Mutations in a minibinder against a SnoaL-like polyketide cyclase

The target was the SnoaL-like polyketide cyclase of Scopulibacillus darangshiensis.

Target sequence: MFISLFASFPTAKFIVERVTCNQRKDADEWDVAVRWRLQGIHEGIGYFGRPSNKPIKILGINHVRVRNEKIVEEWMAFDGMDVLKQIHTNAENTSSD

Starting binder sequence: SYEEIKKEFEEVYDKFAKNLGEDAEKLKEAMNEVLEKQGEEYRQEGIMLIIRLIALLVVKKNQ

Co-folded model of the target and the binder:
Amino acid sequence: MFISLFASFPTAKFIVERVTCNQRKDADEWDVAVRWRLQGIHEGIGYFGRPSNKPIKILGINHVRVRNEKIVEEWMAFDGMDVLKQIHTNAENTSSD
Amino acid sequence: SYEEIKKEFEEVYDKFAKNLGEDAEKLKEAMNEVLEKQGEEYRQEGIMLIIRLIALLVVKKNQ
């Protein structure tokens, strides 16, 4: 299910940017969203193919559902189209803004 | 790196472990197993455990 981003970006840094939490109306059930950033270089072989050596910044979010103090569901998304755009950009190892 | 993942987990764990009880201990044991692995496998698993710990802590804080 989860794509191994570290296969493609083995030296990337993982940074948590924001955490939000909402209680669902009917129960001791909570939805937690963890927004993160992964920054590094496309220097590994993985889902995004042969290493391009491009600098990459990936924005993603994990959604964790907690019921009665236990994790009952977990989901992750990231912007794969944005990753592909960075890999196929003609600019070389420029710093990202 | 290995040291960064371990440090991030321990900082979060130490601040809130007293309030988490048994579930925090299970996550710590899982993290110790992850840190014994080699290659890049530990990074993905370690980050997932950190995210899970954060989620449990935030819920506890808001109860």

All structures and effects on binding described here were computed, not measured.

1. In the E8R mutant, the predicted bond with the target was about as strong as in the starting design. Neither Glu8 nor Arg8, in the binder's first helix, made a steady contact with the target, which probably explained why reversing the charge mattered little. The mutation was not kept.

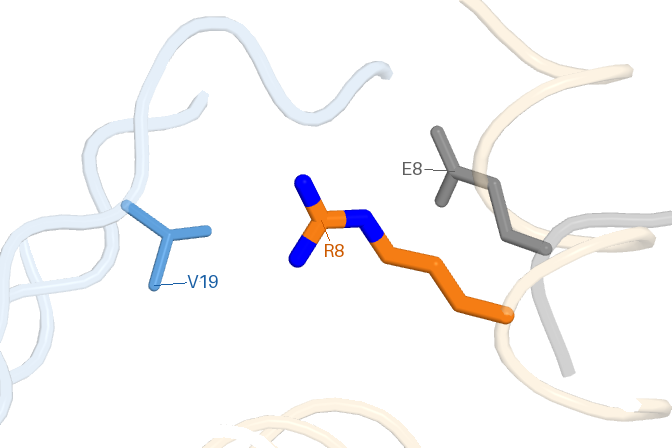
E8R near target Val19, with the old binder overlaid on the new pose, the old side chain in gray, the new one in orange and the target in blue. Dashes in these pictures mark polar contacts in a single prediction; the discussion ignores those that don't recur across predictions.

2. The V12I mutant was compared with the starting design, and its predicted binding was essentially indistinguishable. Neither side chain at this first-helix position engaged the target consistently. Binder Lys26 came near the like-charged target Lys70 without evident cost, and the starting design remained the best so far.

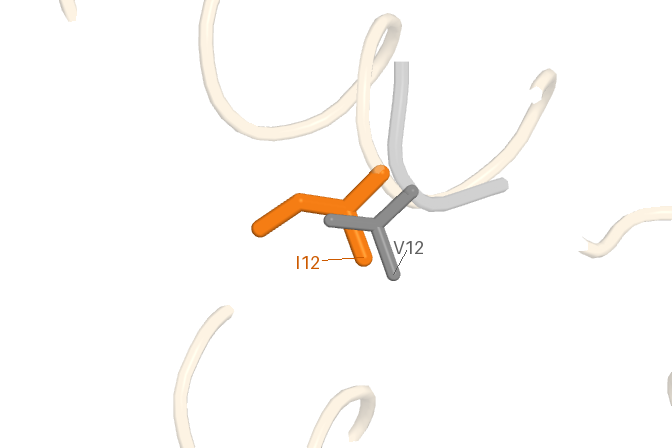
V12I, with no target residue close enough to be drawn.

3. With I51N, the modelled association with the target seemed to deteriorate. Ile51, in the binder's third helix, had rested against target Phe14, Val34 and Asn62, whereas the mutant could not be placed reliably. A polar amide was presumably a poor fit for this largely hydrophobic patch, and Ile51 was retained.

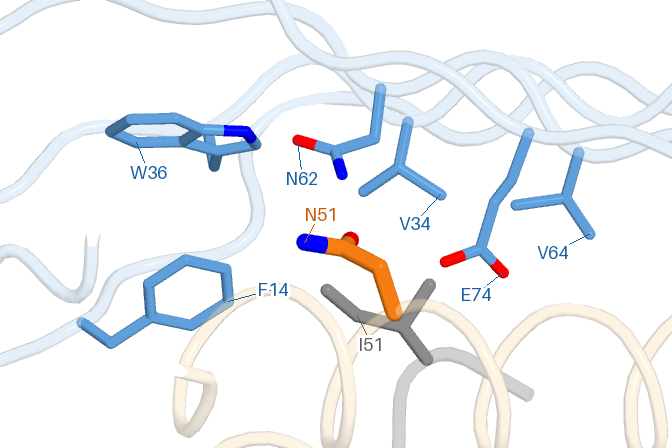
I51N among target Phe14, Val34, Trp36, Asn62, Val64 and Glu74.

4. In this binder, D14E+Q44E did not appreciably alter predicted binding. Binder position 14, in the first helix, had no steady target contact either way. In the third helix, Gln44 had touched target Ser4 and Phe6, while Glu44, similar in size but charged, lay against Phe2, Ile3 and Phe6. Neither mutation was kept.

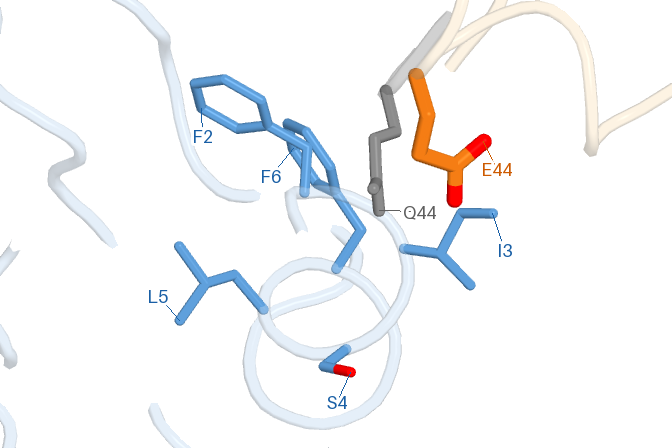
Q44E beside target Phe2, Ile3, Ser4 and Phe6.

5. R43L was predicted to give a poorer binder than the best design so far. Arg43, in the third helix, had contacted target Phe6 and Thr11 and hydrogen-bonded to the backbone of Pro10 and Ala12. A leucine side chain could not donate such bonds, which may explain why the mutant's position on the target was uncertain. Arg43 was retained.

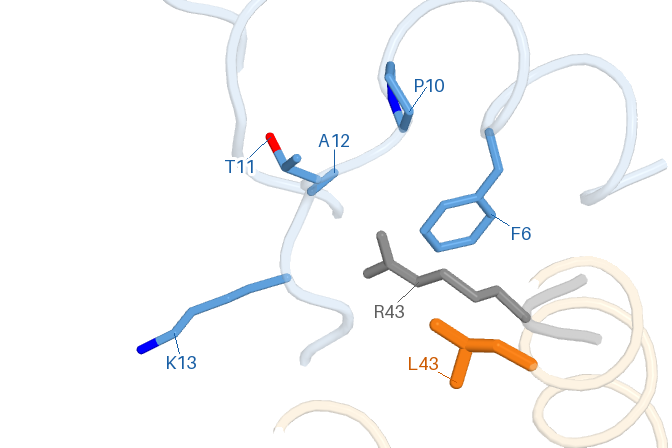
R43L near target Phe6, Pro10, Thr11 and Ala12.

6. In the Q44E+M48Q mutant, predicted binding was about as strong as in the best design so far. Binder Glu44 again met target Phe2, Ile3 and Phe6. A helical turn away, Met48 had leaned on target Phe2, whereas the more polar Gln48 only grazed Met1 and Phe2. That methionine contact therefore appeared dispensable in this setting. The pair was not adopted.

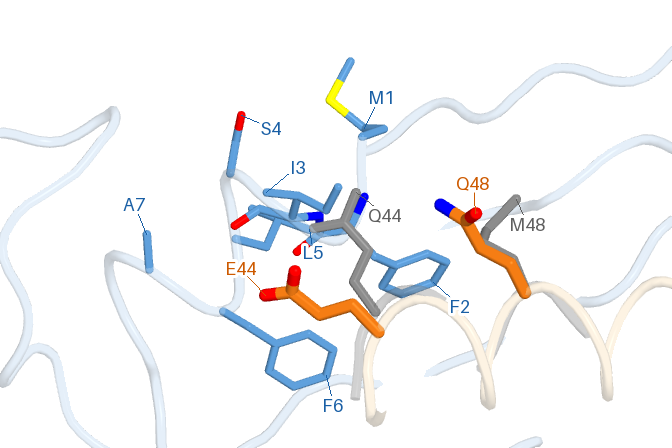
Q44E+M48Q beside target Met1, Phe2, Ile3 and Phe6.

7. The V12I+F16L mutant was set against the best design so far, and its predicted binding was far superior. Neither first-helix position had made steady target contact before, but Ile12 now met target Val16, and Leu16 met target Val19. Binder Glu8 also touched target Phe14 and hydrogen-bonded to its backbone, and binder Lys15 bonded to the backbone of Val16. A salt bridge from binder Lys60 to target Glu69 was lost. Since V12I alone had been neutral, the gain probably required F16L, alone or in concert with Ile12. The smaller leucine may have let the first helix settle against the target strand. This mutant became the best design so far.

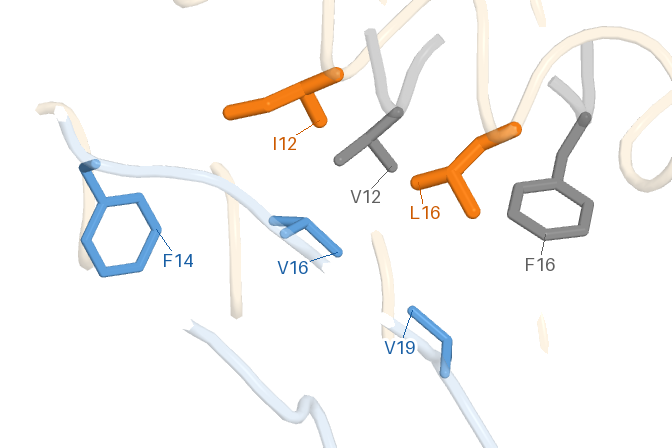
V12I+F16L near target Phe14, Val16 and Val19, with the old binder overlaid on the new pose.

8. With M48R+L56R, the modelled association seemed to weaken. In the binder's third helix, Arg48 gave up methionine's contact with target Phe2 and formed a salt bridge with Glu74. Leu56 had touched target Val66, Lys70 and Ile71, but Arg56 kept only Ile71. A positive charge beside hydrophobic residues and a lysine was a plausible cause, although the mutations were not separated. Both were discarded.

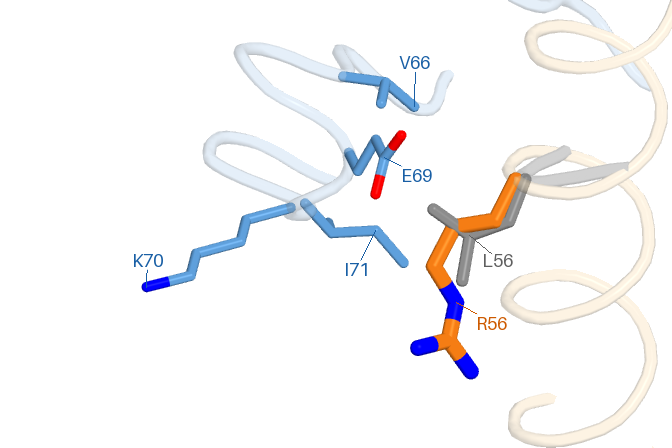
L56R near target Val66, Glu69, Lys70 and Ile71.

9. On its own, Q44E did not noticeably change predicted binding. Binder Gln44 had touched target Phe6, and Glu44 also reached Phe2 and Ile3, while binder Ile12 gained contact with target Phe14. These additions brought no evident benefit, and the mutation was not kept.

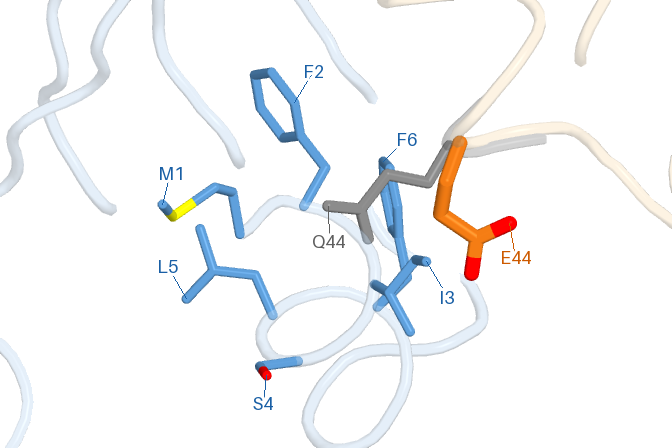
Q44E beside target Phe2, Ile3 and Phe6.

10. E8D+E45Y was expected to yield a poorer binder than the best design so far. The shorter Asp8 preserved both Glu8's contact with target Phe14 and its hydrogen bond to that residue's backbone. Binder position 45, in the third helix, made no steady target contact as glutamate or tyrosine. The contacts did not explain the decline, and the pair was dropped.

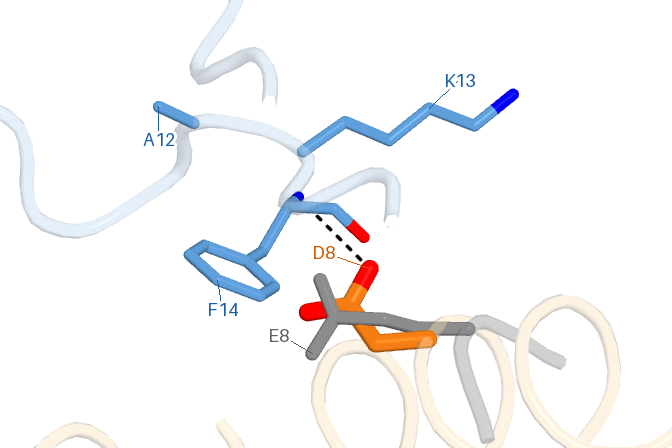
E8D near target Ala12, Lys13 and Phe14.

11. In the L56D mutant, predicted binding was far weaker than in the best design so far. Where Leu56 had covered target Val66, Lys70 and Ile71, Asp56 merely brushed Val66 and Ile71. Binder Val58 also lost contact with target Val19, although binder Ile12 gained Phe14. A short, charged side chain was probably unsuited to this hydrophobic surface, consistent with the earlier decline involving Arg56. Leu56 was retained.

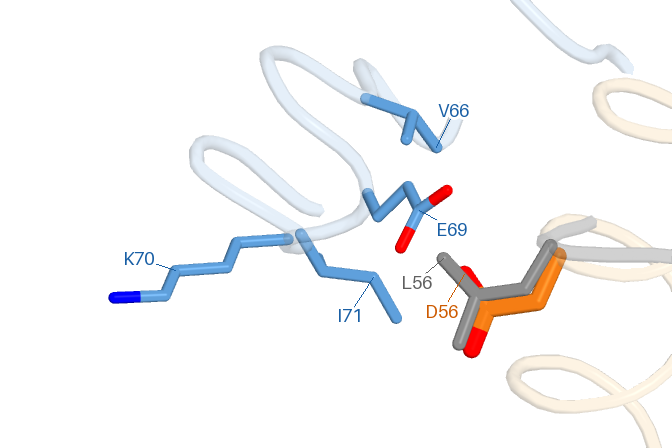
L56D near target Val66, Glu69, Lys70 and Ile71.

12. The M48L+Q63H mutant was compared with the best design so far, and its predicted binding was inferior. Binder Leu48 preserved the contact with target Phe2. At the binder's C-terminus, Gln63 had lain against target Trp30, while His63 made only glancing contact with Asp28 and Trp30. Binder Val58 also lost target Val19. A looser end to the third helix may have been responsible, but neither mutation was isolated, and neither was kept.

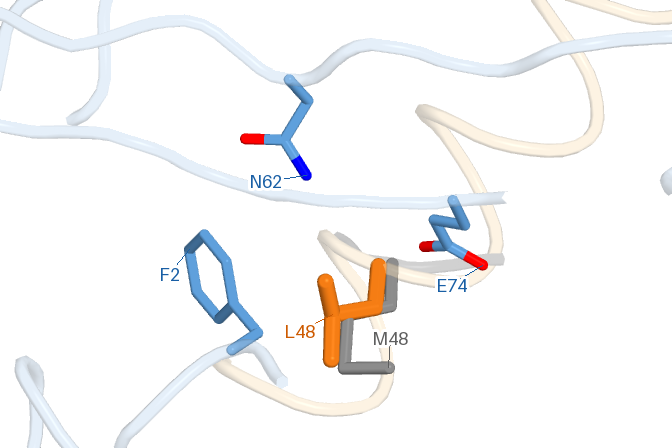
M48L near target Phe2, Asn62 and Glu74.

13. With V58M, the modelled association seemed to hold. Met58, late in the binder's third helix, touched target Val19 and Cys21 just as valine had. The site apparently accepted a longer hydrophobic side chain without rewarding it, so Val58 stayed.

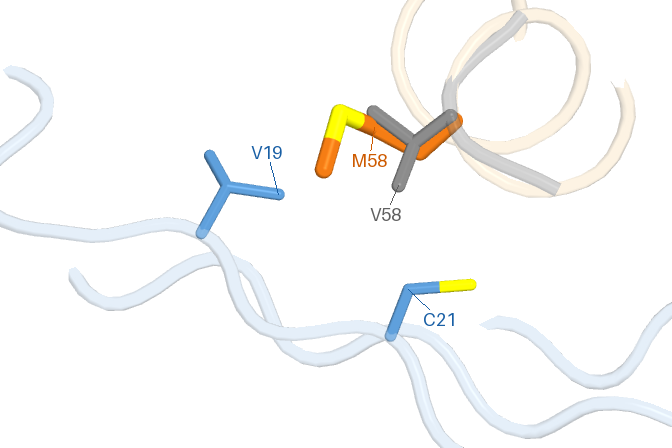
V58M beside target Val19 and Cys21.

14. In this binder, Q44M+R52Q sharply reduced predicted binding. Binder Met44 kept glutamine's contact with target Phe6. In the middle of the third helix, Gln52 still touched target Ile71 and Glu74, but Arg52's salt bridge to Glu74 gave way to a hydrogen bond. Loss of that charge pair was the likelier cause, although neither mutation was tested alone. Both were discarded.

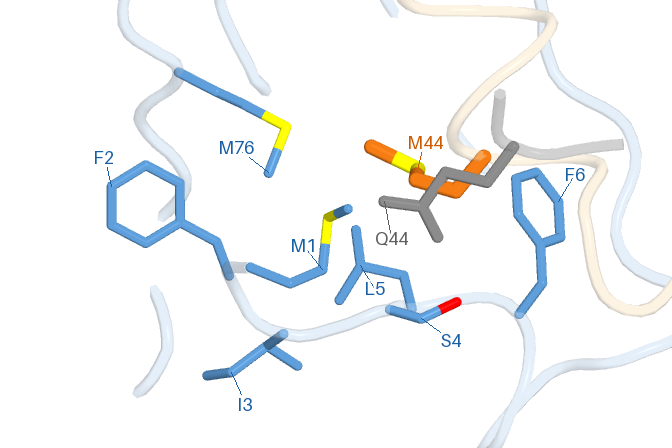
Q44M near target Phe2, Ile3, Phe6 and Met76.

15. N19Q was predicted to give a better binder than the best design so far. Asn19, in the binder's first helix, had made no steady target contact, whereas Gln19 hydrogen-bonded to the backbone of target Val19. The extra methylene group probably brought the amide within reach of the strand. Binder Lys15 also lost its bond to the backbone of target Val16 and came to lie against Glu17. This mutant became the best design so far.

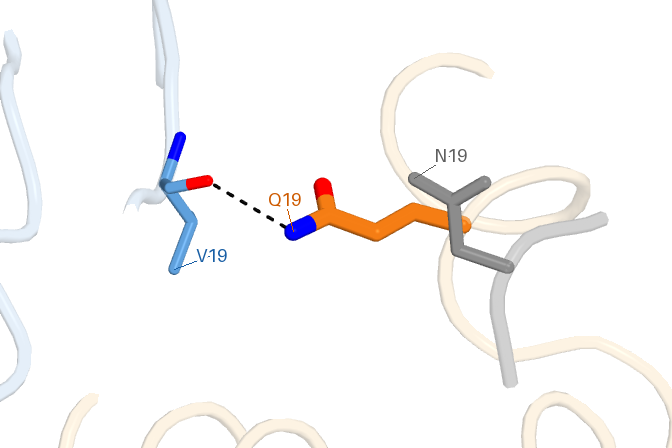
N19Q beside target Val19.

16. In the K26E+V58M mutant, predicted binding was weaker than in the best design so far. Binder position 26, in the second helix, had no steady target contact with either charge. Met58 kept target Val19 and Cys21, and binder Ile47 gained contact with target Phe2. The earlier neutrality of V58M cast suspicion on K26E, but the contacts offered no explanation. Neither mutation was kept.

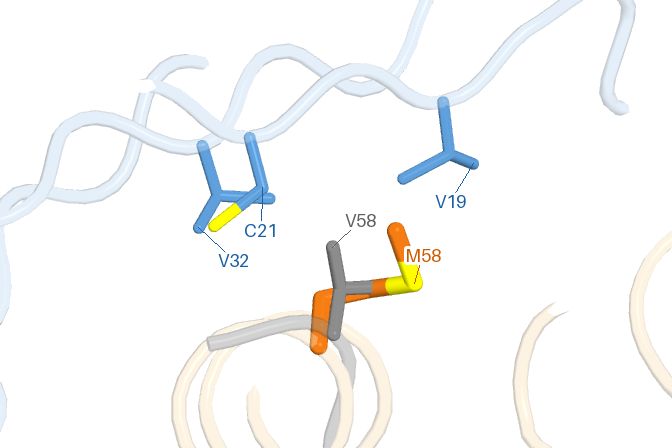
V58M near target Val19, Cys21 and Val32.

17. The Q44E mutant was set against the best design so far, now carrying Gln19, and its predicted binding was about equal. Binder Glu44 added target Phe2 to the Ile3 and Phe6 contacts of glutamine. The position again seemed indifferent to a negative charge, and Gln44 stayed.

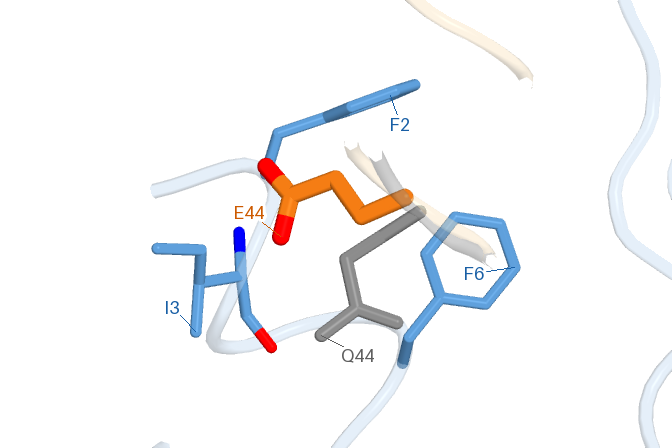
Q44E beside target Phe2, Ile3 and Phe6.

18. With I12L+V59A, the modelled association seemed to deteriorate. Binder Leu12 kept target Val16 but lost Phe14, while the smaller Ala59, in the third helix, still touched target Trp30 and Val66. Binder Gln19 lost its bond to the backbone of target Val19, Lys15 shifted its backbone bond from target Glu17 to Val16, and Glu8 gained contact with target Lys13. Either a displaced first helix or thinner packing at position 59 could have been responsible. The pair was dropped.

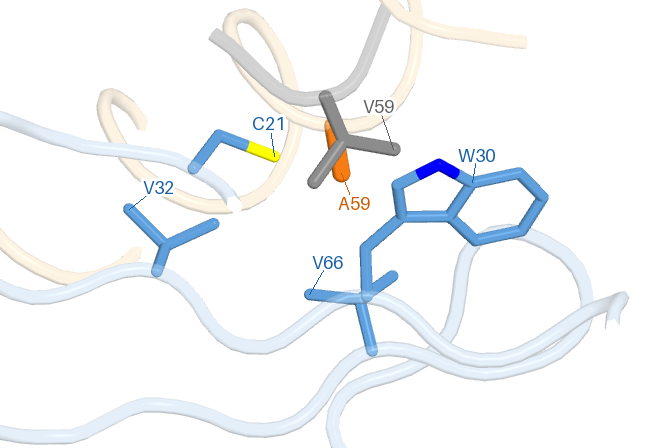
V59A near target Cys21, Trp30, Val32 and Val66.

19. In this binder, D23N+Q44E left predicted binding essentially unchanged. Position 23, in the binder's second helix, made no steady target contact as aspartate or asparagine, and Glu44 once more added target Phe2 to Ile3 and Phe6. Neither mutation was kept.

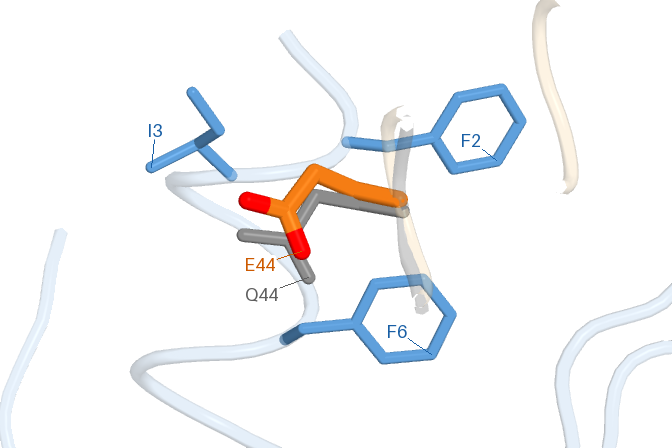
Q44E next to target Phe2, Ile3 and Phe6.

The best design overall carried V12I+F16L+N19Q. It was predicted to bind far better than the starting design, with a confidently modelled interface.

Final binder sequence: SYEEIKKEFEEIYDKLAKQLGEDAEKLKEAMNEVLEKQGEEYRQEGIMLIIRLIALLVVKKNQ

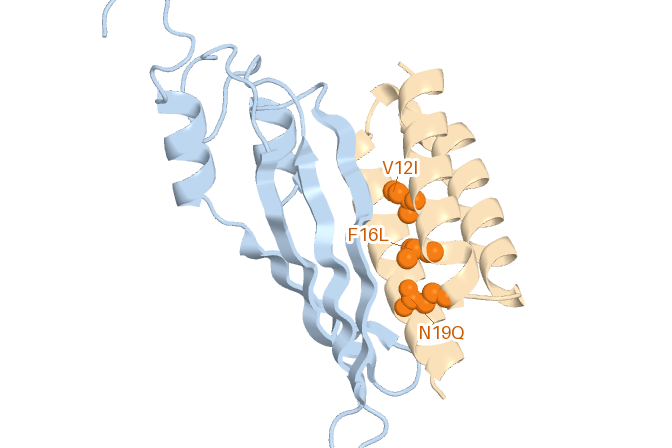
The final complex, with the target in pale blue, the binder in pale orange and the side chains that differ from the start as orange spheres.

Taken together, the predictions favored a hydrophobic third helix with specific polar anchors. Binder Ile51 covered target Phe2, Phe14, Val34 and Asn62, and Leu56 covered Val66 and Ile71. Binder Ile47, Ile54, Ala55, Val58 and Val59 extended this nonpolar face, and the C-terminus rested on target Trp30. Arginine was favored at binder position 43, for hydrogen bonds to the backbone of target Pro10 and Ala12, and probably at 52, for the salt bridge to target Glu74.

The predicted gains came from adding the first helix to the interface along the target strand from Lys13 to Val19. This called for aliphatic side chains at binder positions 12 and 16, against target Phe14, Val16 and Val19. It also favored polar side chains able to reach the strand's backbone, as binder Glu8, Lys15 and Gln19 did, while binder Glu11 paired with target Lys13.

Binder position 44 tolerated glutamate and position 58 methionine, without predicted benefit. The predictions argued against a polar residue at 51, a charge at 56, loss of either anchoring arginine, and bulky phenylalanine at 16.